Client: The target is a Panacea domain-containing protein from Pseudomonadota: MTPLKLQKMVFYADAWYMALNGDRELIPDQFEAWVHGPVVRELYNRFSDYKWRAIDEEIRCPELPGEVKKHLDEIYQVFGGYSAWELEQMTHQEKPWLMAREGVPDGATCQNVIDKKVTAAFYRAMAS

The starting nanobody, numbered sequentially: EVQLVESGGGLVQAGGSLRLSCVASGIIVEDHVLAWYRQPPGNERDWVATIFRAIKHSADSVKGRFTVSRDNAKNTLYLQMNSLEPEDTATYYCWDRENKIWGQGTLVTVSS

Folding the sequences together gives this model.
């Protein structure tokens, strides 16, 4: 899994968690509306040395609450088969990223925060 | 033996709505990644939507207009199609990813 793909998978995991669990965040981190889709800055800094390569370091699987583990498995089953580019294109056509980029020229860098209330409402509407 | 049987297709005016059904046997629909595909006349099959448990994802061309859902008690997958356009004319198939099994298809024709 590349760093870009990891960012998108984490975004969808948090988005659907909030949509299905009364706006409770899966993670406390904020997403910024970067050119290539939603990004957690701290996660970007953690894996930036991989650039376009797959992350190949050994990462210990933490103990997670059973419902969180189930949620992450479901996210992986639905989204894990897409390329990073496909996931990027998906986020570019969805309100959370688009709304945070409102007024920003195409291709311009920005660090605008994606509003998690907008995210939760958007995917909740898809779930119903 | 795993079978998927689609129904609910037909002729509808542009702007109209239809609900497709896919009744499954030999699997528990809640436990499988299931999808709708469509094949427009003279074209390849295109992915429409996927569902697994509570998580859903749909193609950009149908996002906001089509909704995939499931009724676990009836072991049935649904596709609710709203704001239909002539470009939605196709044979619609349900698909079980784990077994790689297709249904027979149901034809949807949207007239202008």
């Amino acid at each position: 899994m590349t760093p870009l793909k990891l960012q998108k998978m984490v975004f969808y995991a948090d988005a659907w968690y909030m949509a299905l669990n009364g706006d409770r965040e899966l993670i406390p981190d904020q997403f910024e509306a970067w050119v290539h889709g939603p990004v957690v800055r701290e996660l970007y800094n953690r894996f930036s040395d991989y650039k376009w390569r797959a992350i190949d370091e050994e990462i210990r699987c933490p103990e997670l609450p059973g419902e969180v583990k189930k949620h992450l498995d479901e996210i992986y089953q639905v989204f894990g088969g897409y390329s990073a580019w496909e996931l990027e294109q998906m986020t570019h056509q969805e309100k959370p990223w688009l709304m945070a980029r409102e007024g920003v020229p195409d291709g311009a860098t920005c660090q605008n925060v994606i509003d998690k209330k907008v995210t939760a409402a958007f995917y909740r509407a898809m779930a119903s | 033996e795993v079978q998927l049987v689609e129904s609910g297709g037909g002729l509808v005016q542009a702007g109209g709505s239809l609900r497709l059904s896919c009744v499954a046997s030999g699997i528990i629909v809640e436990d499988h990644v299931l999808a709708w595909y469509r094949q427009p006349p003279g074209n390849e099959r295109d992915w429409v939507a996927t569902i697994f448990r509570a998580i859903k994802h749909s193609a950009d061309s149908v996002k906001g207009r089509f909704t995939v859902s499931r009724d676990n008690a009836k072991n049935t997958l649904y596709l609710q199609m709203n704001s239909l356009e002539p470009e939605d004319t196709a044979t619609y198939y349900c698909w079980d990813r784990e077994n790689k099994i297709w249904g027979q298809g149901t034809l949807v024709t949207v007239s202008s």

Consultant: Every structure and binding effect here is computed rather than measured.

Client: Does the binder mutation F52W weaken binding?

Consultant: Yes, it is predicted to be far weaker. F52, in CDR2, rests against target E74, Q77 and V78. With tryptophan, no reliable binding mode emerges, perhaps because the double ring is too bulky.

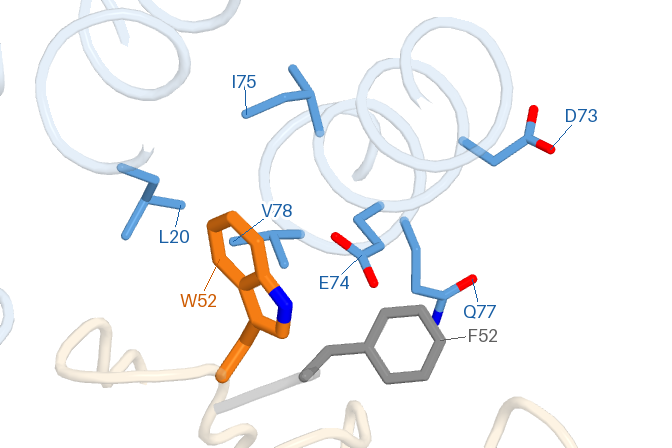
F52W near target E74, Q77 and V78, with the old side chain gray, the new one orange and target residues blue. Throughout, dashed lines are the polar contacts of just the one model drawn; some don't hold up in repeat predictions, and the text doesn't count them.

Client: Does F52H sacrifice binding strength?

Consultant: Yes, predicted strength falls, and the binder's placement becomes uncertain. A smaller, more polar ring may cover target V78 less well.

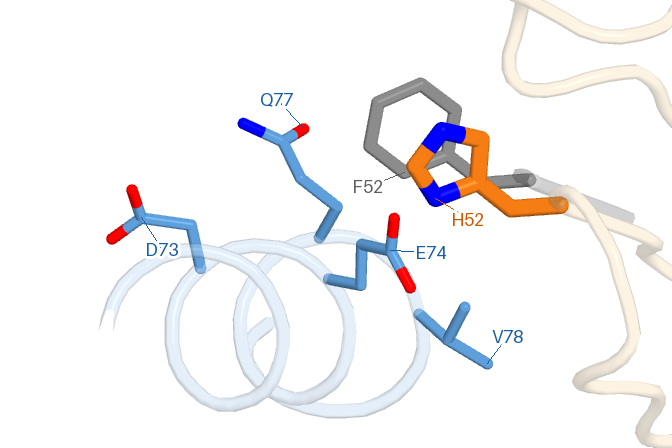
F52H beside target E74, Q77 and V78.

Client: With F52Y, does the binder become less sticky?

Consultant: No, it is predicted to be about equally sticky. Tyrosine keeps the same three contacts, suggesting that a six-membered aromatic ring fits here. The starting design remains the incumbent.

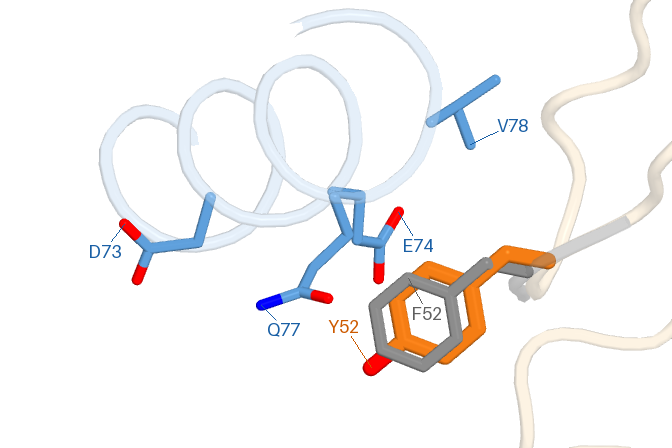
F52Y with target E74, Q77 and V78.

Client: Does V33L make a weaker binder?

Consultant: No, a stronger one in the prediction, and it becomes the incumbent. In CDR1, valine only grazes target Q77, while leucine also brushes V78. That extra nonpolar contact may help, though it is light.

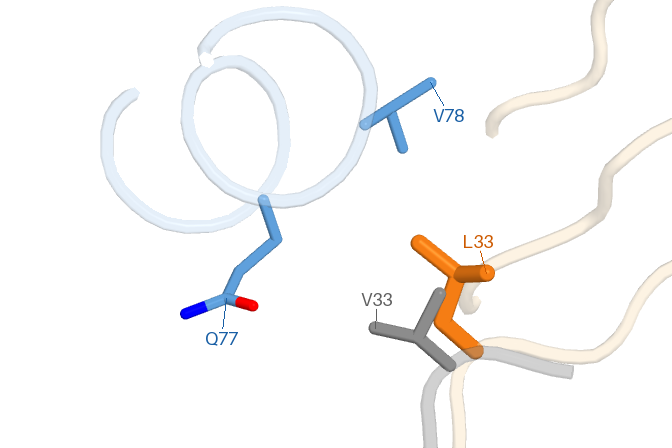
V33L near target Q77 and V78.

Client: Do A54E and S58Y together cost strength?

Consultant: No, computed strength improves, and both are kept. In CDR2, E54 lies against target L20 as alanine did, while Y58 reaches target M126, where serine had no lasting contact. A ring against methionine is plausibly favorable, but neither mutation can be credited alone.

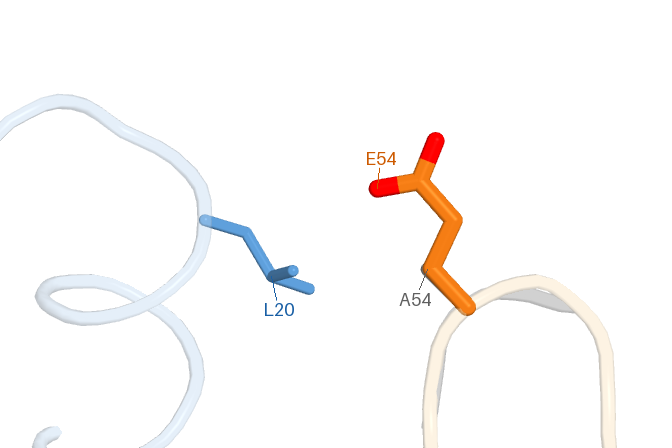
A54E beside target L20.

Client: Is the R53N variant less sticky?

Consultant: Yes, less sticky by prediction. This CDR2 arginine lies against target E74, though close to the similarly positive K70. Asparagine touches and hydrogen-bonds to E74, but giving up a positive charge beside that acid may cost more than it gains.

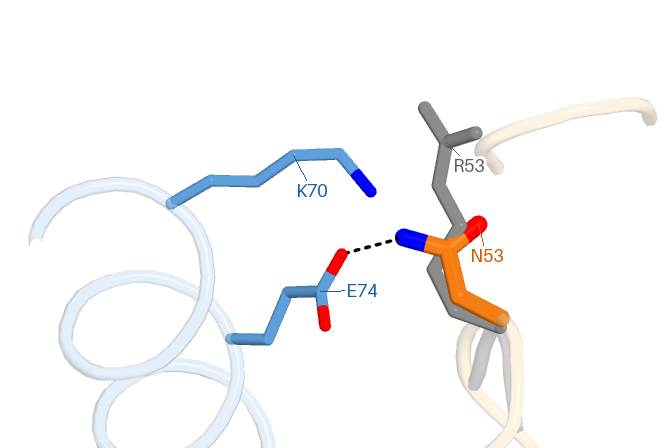
R53N with target K70 and E74.

Client: Does I55A weaken the binder?

Consultant: Yes, modelled binding is far weaker, with no dependable placement. I55, in CDR2, nestles among target W16, E74, I75, V78 and F79. Alanine probably leaves this largely hydrophobic pocket unfilled.

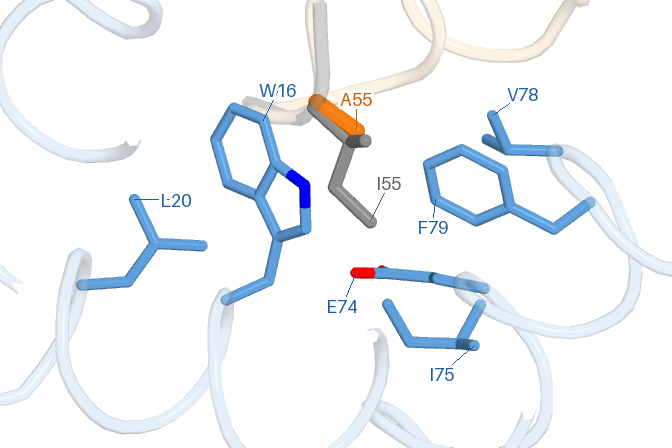
I55A laid onto the earlier pose, among target W16, I75, V78 and F79.

Client: Do E54W and I55L sacrifice strength?

Consultant: Yes, a great deal of predicted strength. Their contacts with target L20 and the pocket give way to an uncertain arrangement. Leucine's different branching may fit poorly, or tryptophan may crowd the rim.

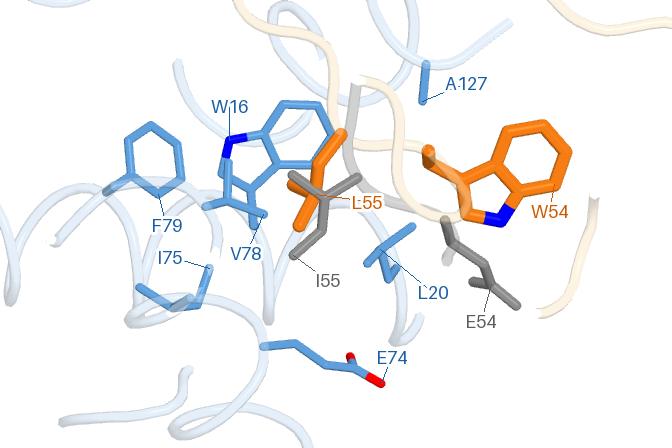
E54W and I55L near target W16, L20, I75 and F79.

Client: With Y58E and R97Y, is the binder less sticky?

Consultant: Yes, it is expected to be far less sticky, and its position is unresolved. The pair removes the ring against target M126 and the CDR3 arginine that hydrogen-bonds to target Q77, including its backbone. Either loss could matter.

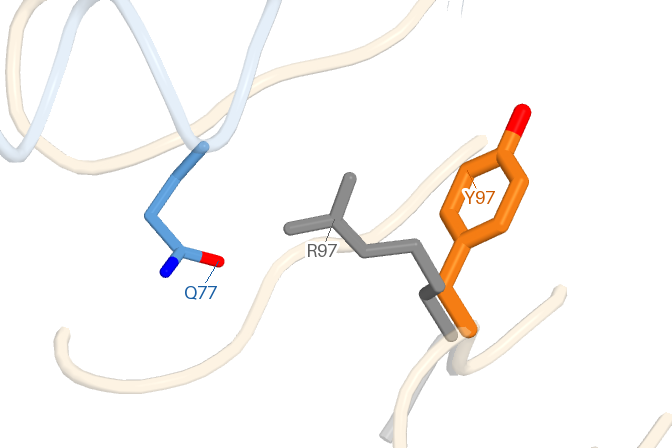
R97Y laid onto the earlier pose, beside target Q77.

Client: Does H57I give a weaker binder?

Consultant: No, a stronger one as modelled, and the new incumbent. This CDR2 histidine touches target F79, Y82 and M90, hydrogen-bonding to Y82. Isoleucine gives up that bond and M90, keeps both aromatic neighbors and adds V78. Compact hydrophobic packing seems worth more here than the hydrogen bond.

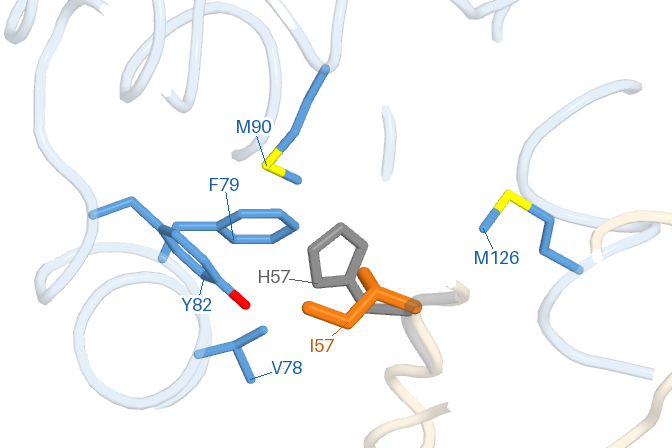
H57I among target V78, F79, Y82 and M90.

Client: Is strength sacrificed with I55R and K56Y?

Consultant: Yes, predicted strength drops sharply, and no convincing complex forms. Arginine would put a charge in the hydrophobic pocket, while tyrosine replaces a CDR2 lysine that touches target A127 and hydrogen-bonds to its backbone. Both could contribute.

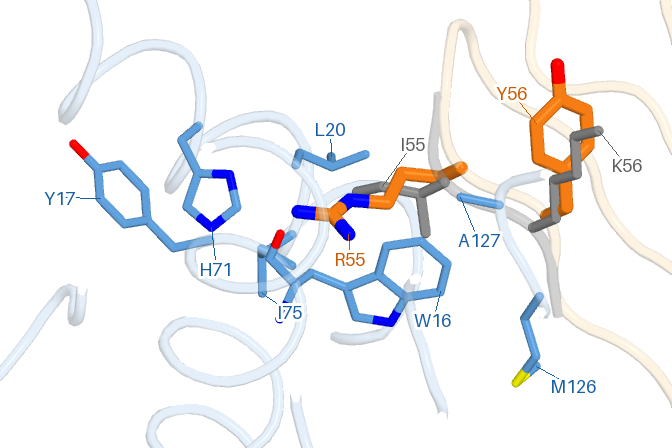
I55R and K56Y laid onto the earlier pose, near target W16, I75 and A127.

Client: Do E54N and I55V reduce stickiness?

Consultant: Yes, greatly, according to the prediction, which cannot place the binder reliably. Valine is one carbon short of isoleucine and may underfill the pocket, but the change beside target L20 prevents a clean attribution.

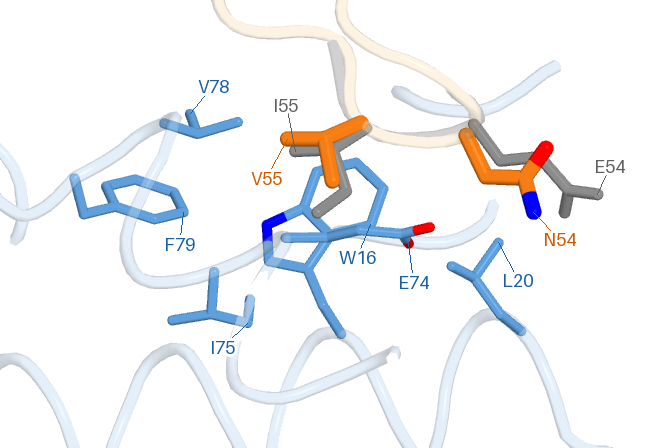
E54N and I55V laid onto the earlier pose, near target W16, L20 and I75.

Client: Do F52R and K56L weaken binding?

Consultant: Yes, computed binding is far weaker, with no trustworthy arrangement. The ring against target E74, Q77 and V78 is gone, and leucine's side chain cannot hydrogen-bond to A127. Their separate effects are unknown.

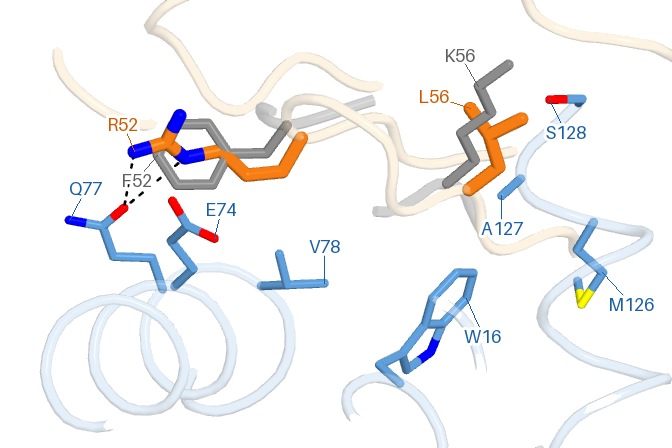
F52R and K56L near target E74, Q77, V78 and A127.

Client: Do F52Y and E54K give up strength?

Consultant: No, predicted strength improves, and both join the incumbent. Y52 keeps the ring's contacts and K54 still touches target L20, while binder R53 no longer sits close to target K70. Easing that repulsion may help. F52Y alone was neutral earlier, which hints at K54 or the combination without settling it.

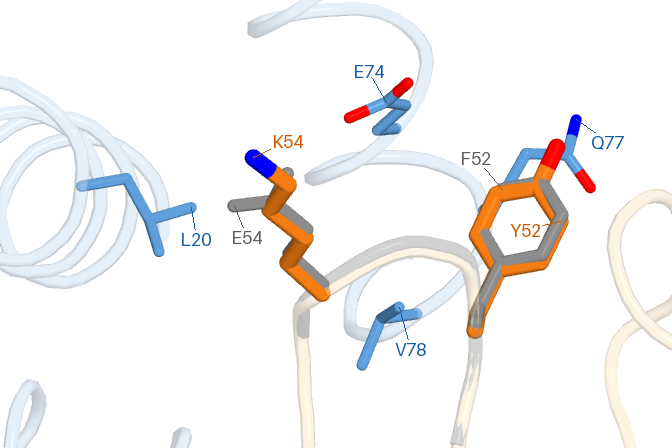
F52Y and E54K with target L20, E74, Q77 and V78.

Client: Does L33Q leave the binder less sticky?

Consultant: Yes, modelled stickiness falls. Glutamine gains a hydrogen bond to the backbone of target Q77 but loses leucine's light touch on V78. A nonpolar side chain apparently suits this edge better.

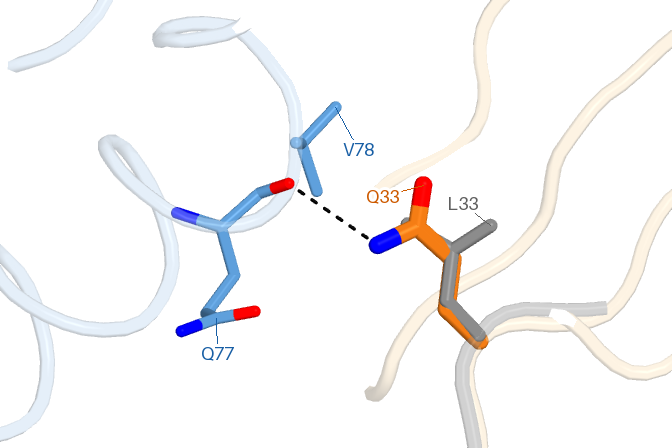
L33Q beside target Q77 and V78.

Client: Do K54M and I55W make a weaker binder?

Consultant: Yes, far weaker by prediction, with no settled placement. Methionine should be compatible with target L20, so tryptophan overfilling the pocket is the likelier cause, though they change together.

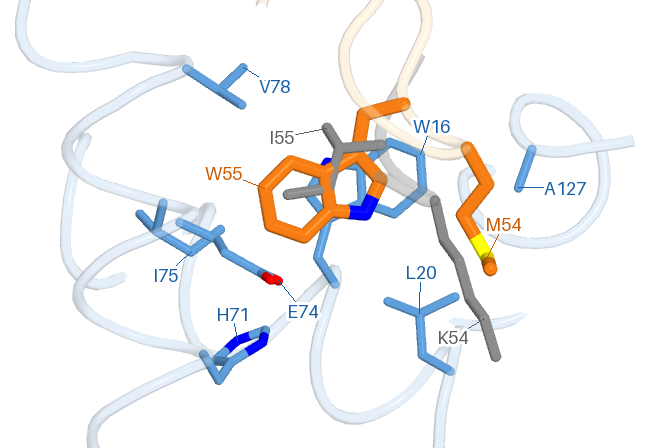
K54M and I55W near target W16, L20, I75 and V78.

Client: Do K54A and R97E sacrifice strength?

Consultant: Yes, expected strength declines. A54 still touches target L20, but E97 loses arginine's hydrogen bonds to Q77 and makes no stable contact. That loss is a plausible cause, although removing the lysine may also count.

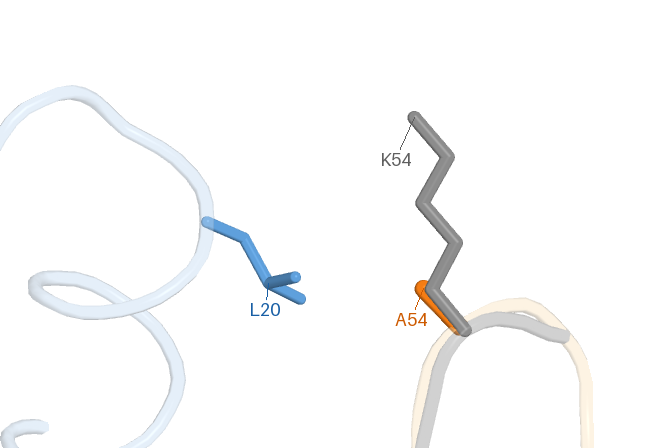
K54A beside target L20.

Client: With I57W, does the binder become less sticky?

Consultant: Yes, it is predicted to be far less sticky. Tryptophan keeps target F79 and trades V78 and Y82 for Y12, M90, E94 and M126. Meanwhile, binder I55 loses target I75 and F79, and binder K56 loses its hydrogen bond to the backbone of target S128. The large ring seems to lever the loop out of its seat.

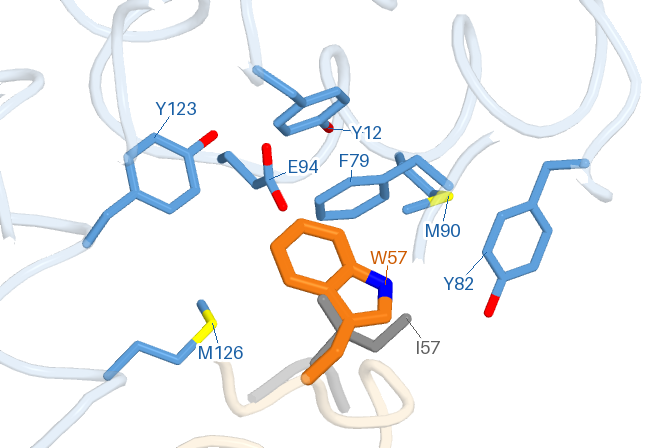
I57W among target Y12, F79, Y82, M90, E94 and M126.

Client: Which design is best overall?

Consultant: The incumbent carrying V33L, F52Y, A54K, H57I and S58Y. It is predicted to bind far better than the start, with a confidently modelled interface.

Its sequence is: EVQLVESGGGLVQAGGSLRLSCVASGIIVEDHLLAWYRQPPGNERDWVATIYRKIKIYADSVKGRFTVSRDNAKNTLYLQMNSLEPEDTATYYCWDRENKIWGQGTLVTVSS

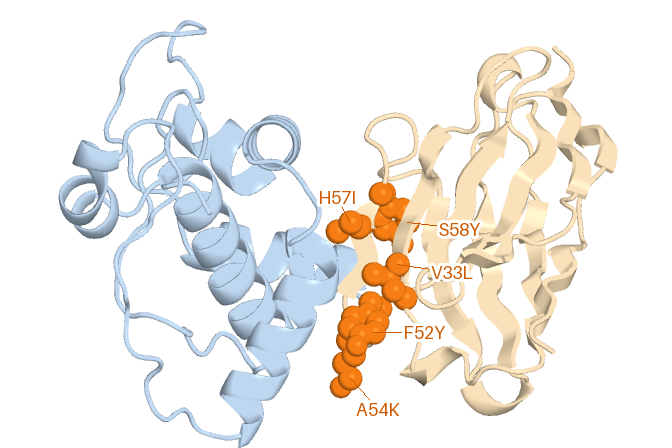
The final complex, with the target pale blue, the binder pale orange and side chains that differ from the start as orange spheres.

Client: What does this target want from a binder?

Consultant: The predictions favor a closely fitted CDR2 against a largely hydrophobic, helical surface. Binder I55 sits at its center, among target W16, I75, V78 and F79. Every variant replacing it fares far worse, although only alanine is tried alone. Beside it, the predictions favor phenylalanine or tyrosine at 52 and compact, hydrophobic isoleucine at 57.

Around that core, they favor binder L33 near target V78 and R53 against E74. K54 on L20 and Y58 on M126 each arrive in a successful pair. Also worth retaining, on less direct evidence, are K56 at the target's C-terminal backbone and R97 hydrogen-bonded to Q77. In the framework, binder D60 touches target Q93 and K63 forms a salt bridge with E94, though neither is varied.

The predictions argue against tryptophan at 52 or 57, histidine at 52, and resizing or charging 55. They also discourage trading nonpolar contact or a well-placed charge for a new hydrogen bond, as at 33 and 53.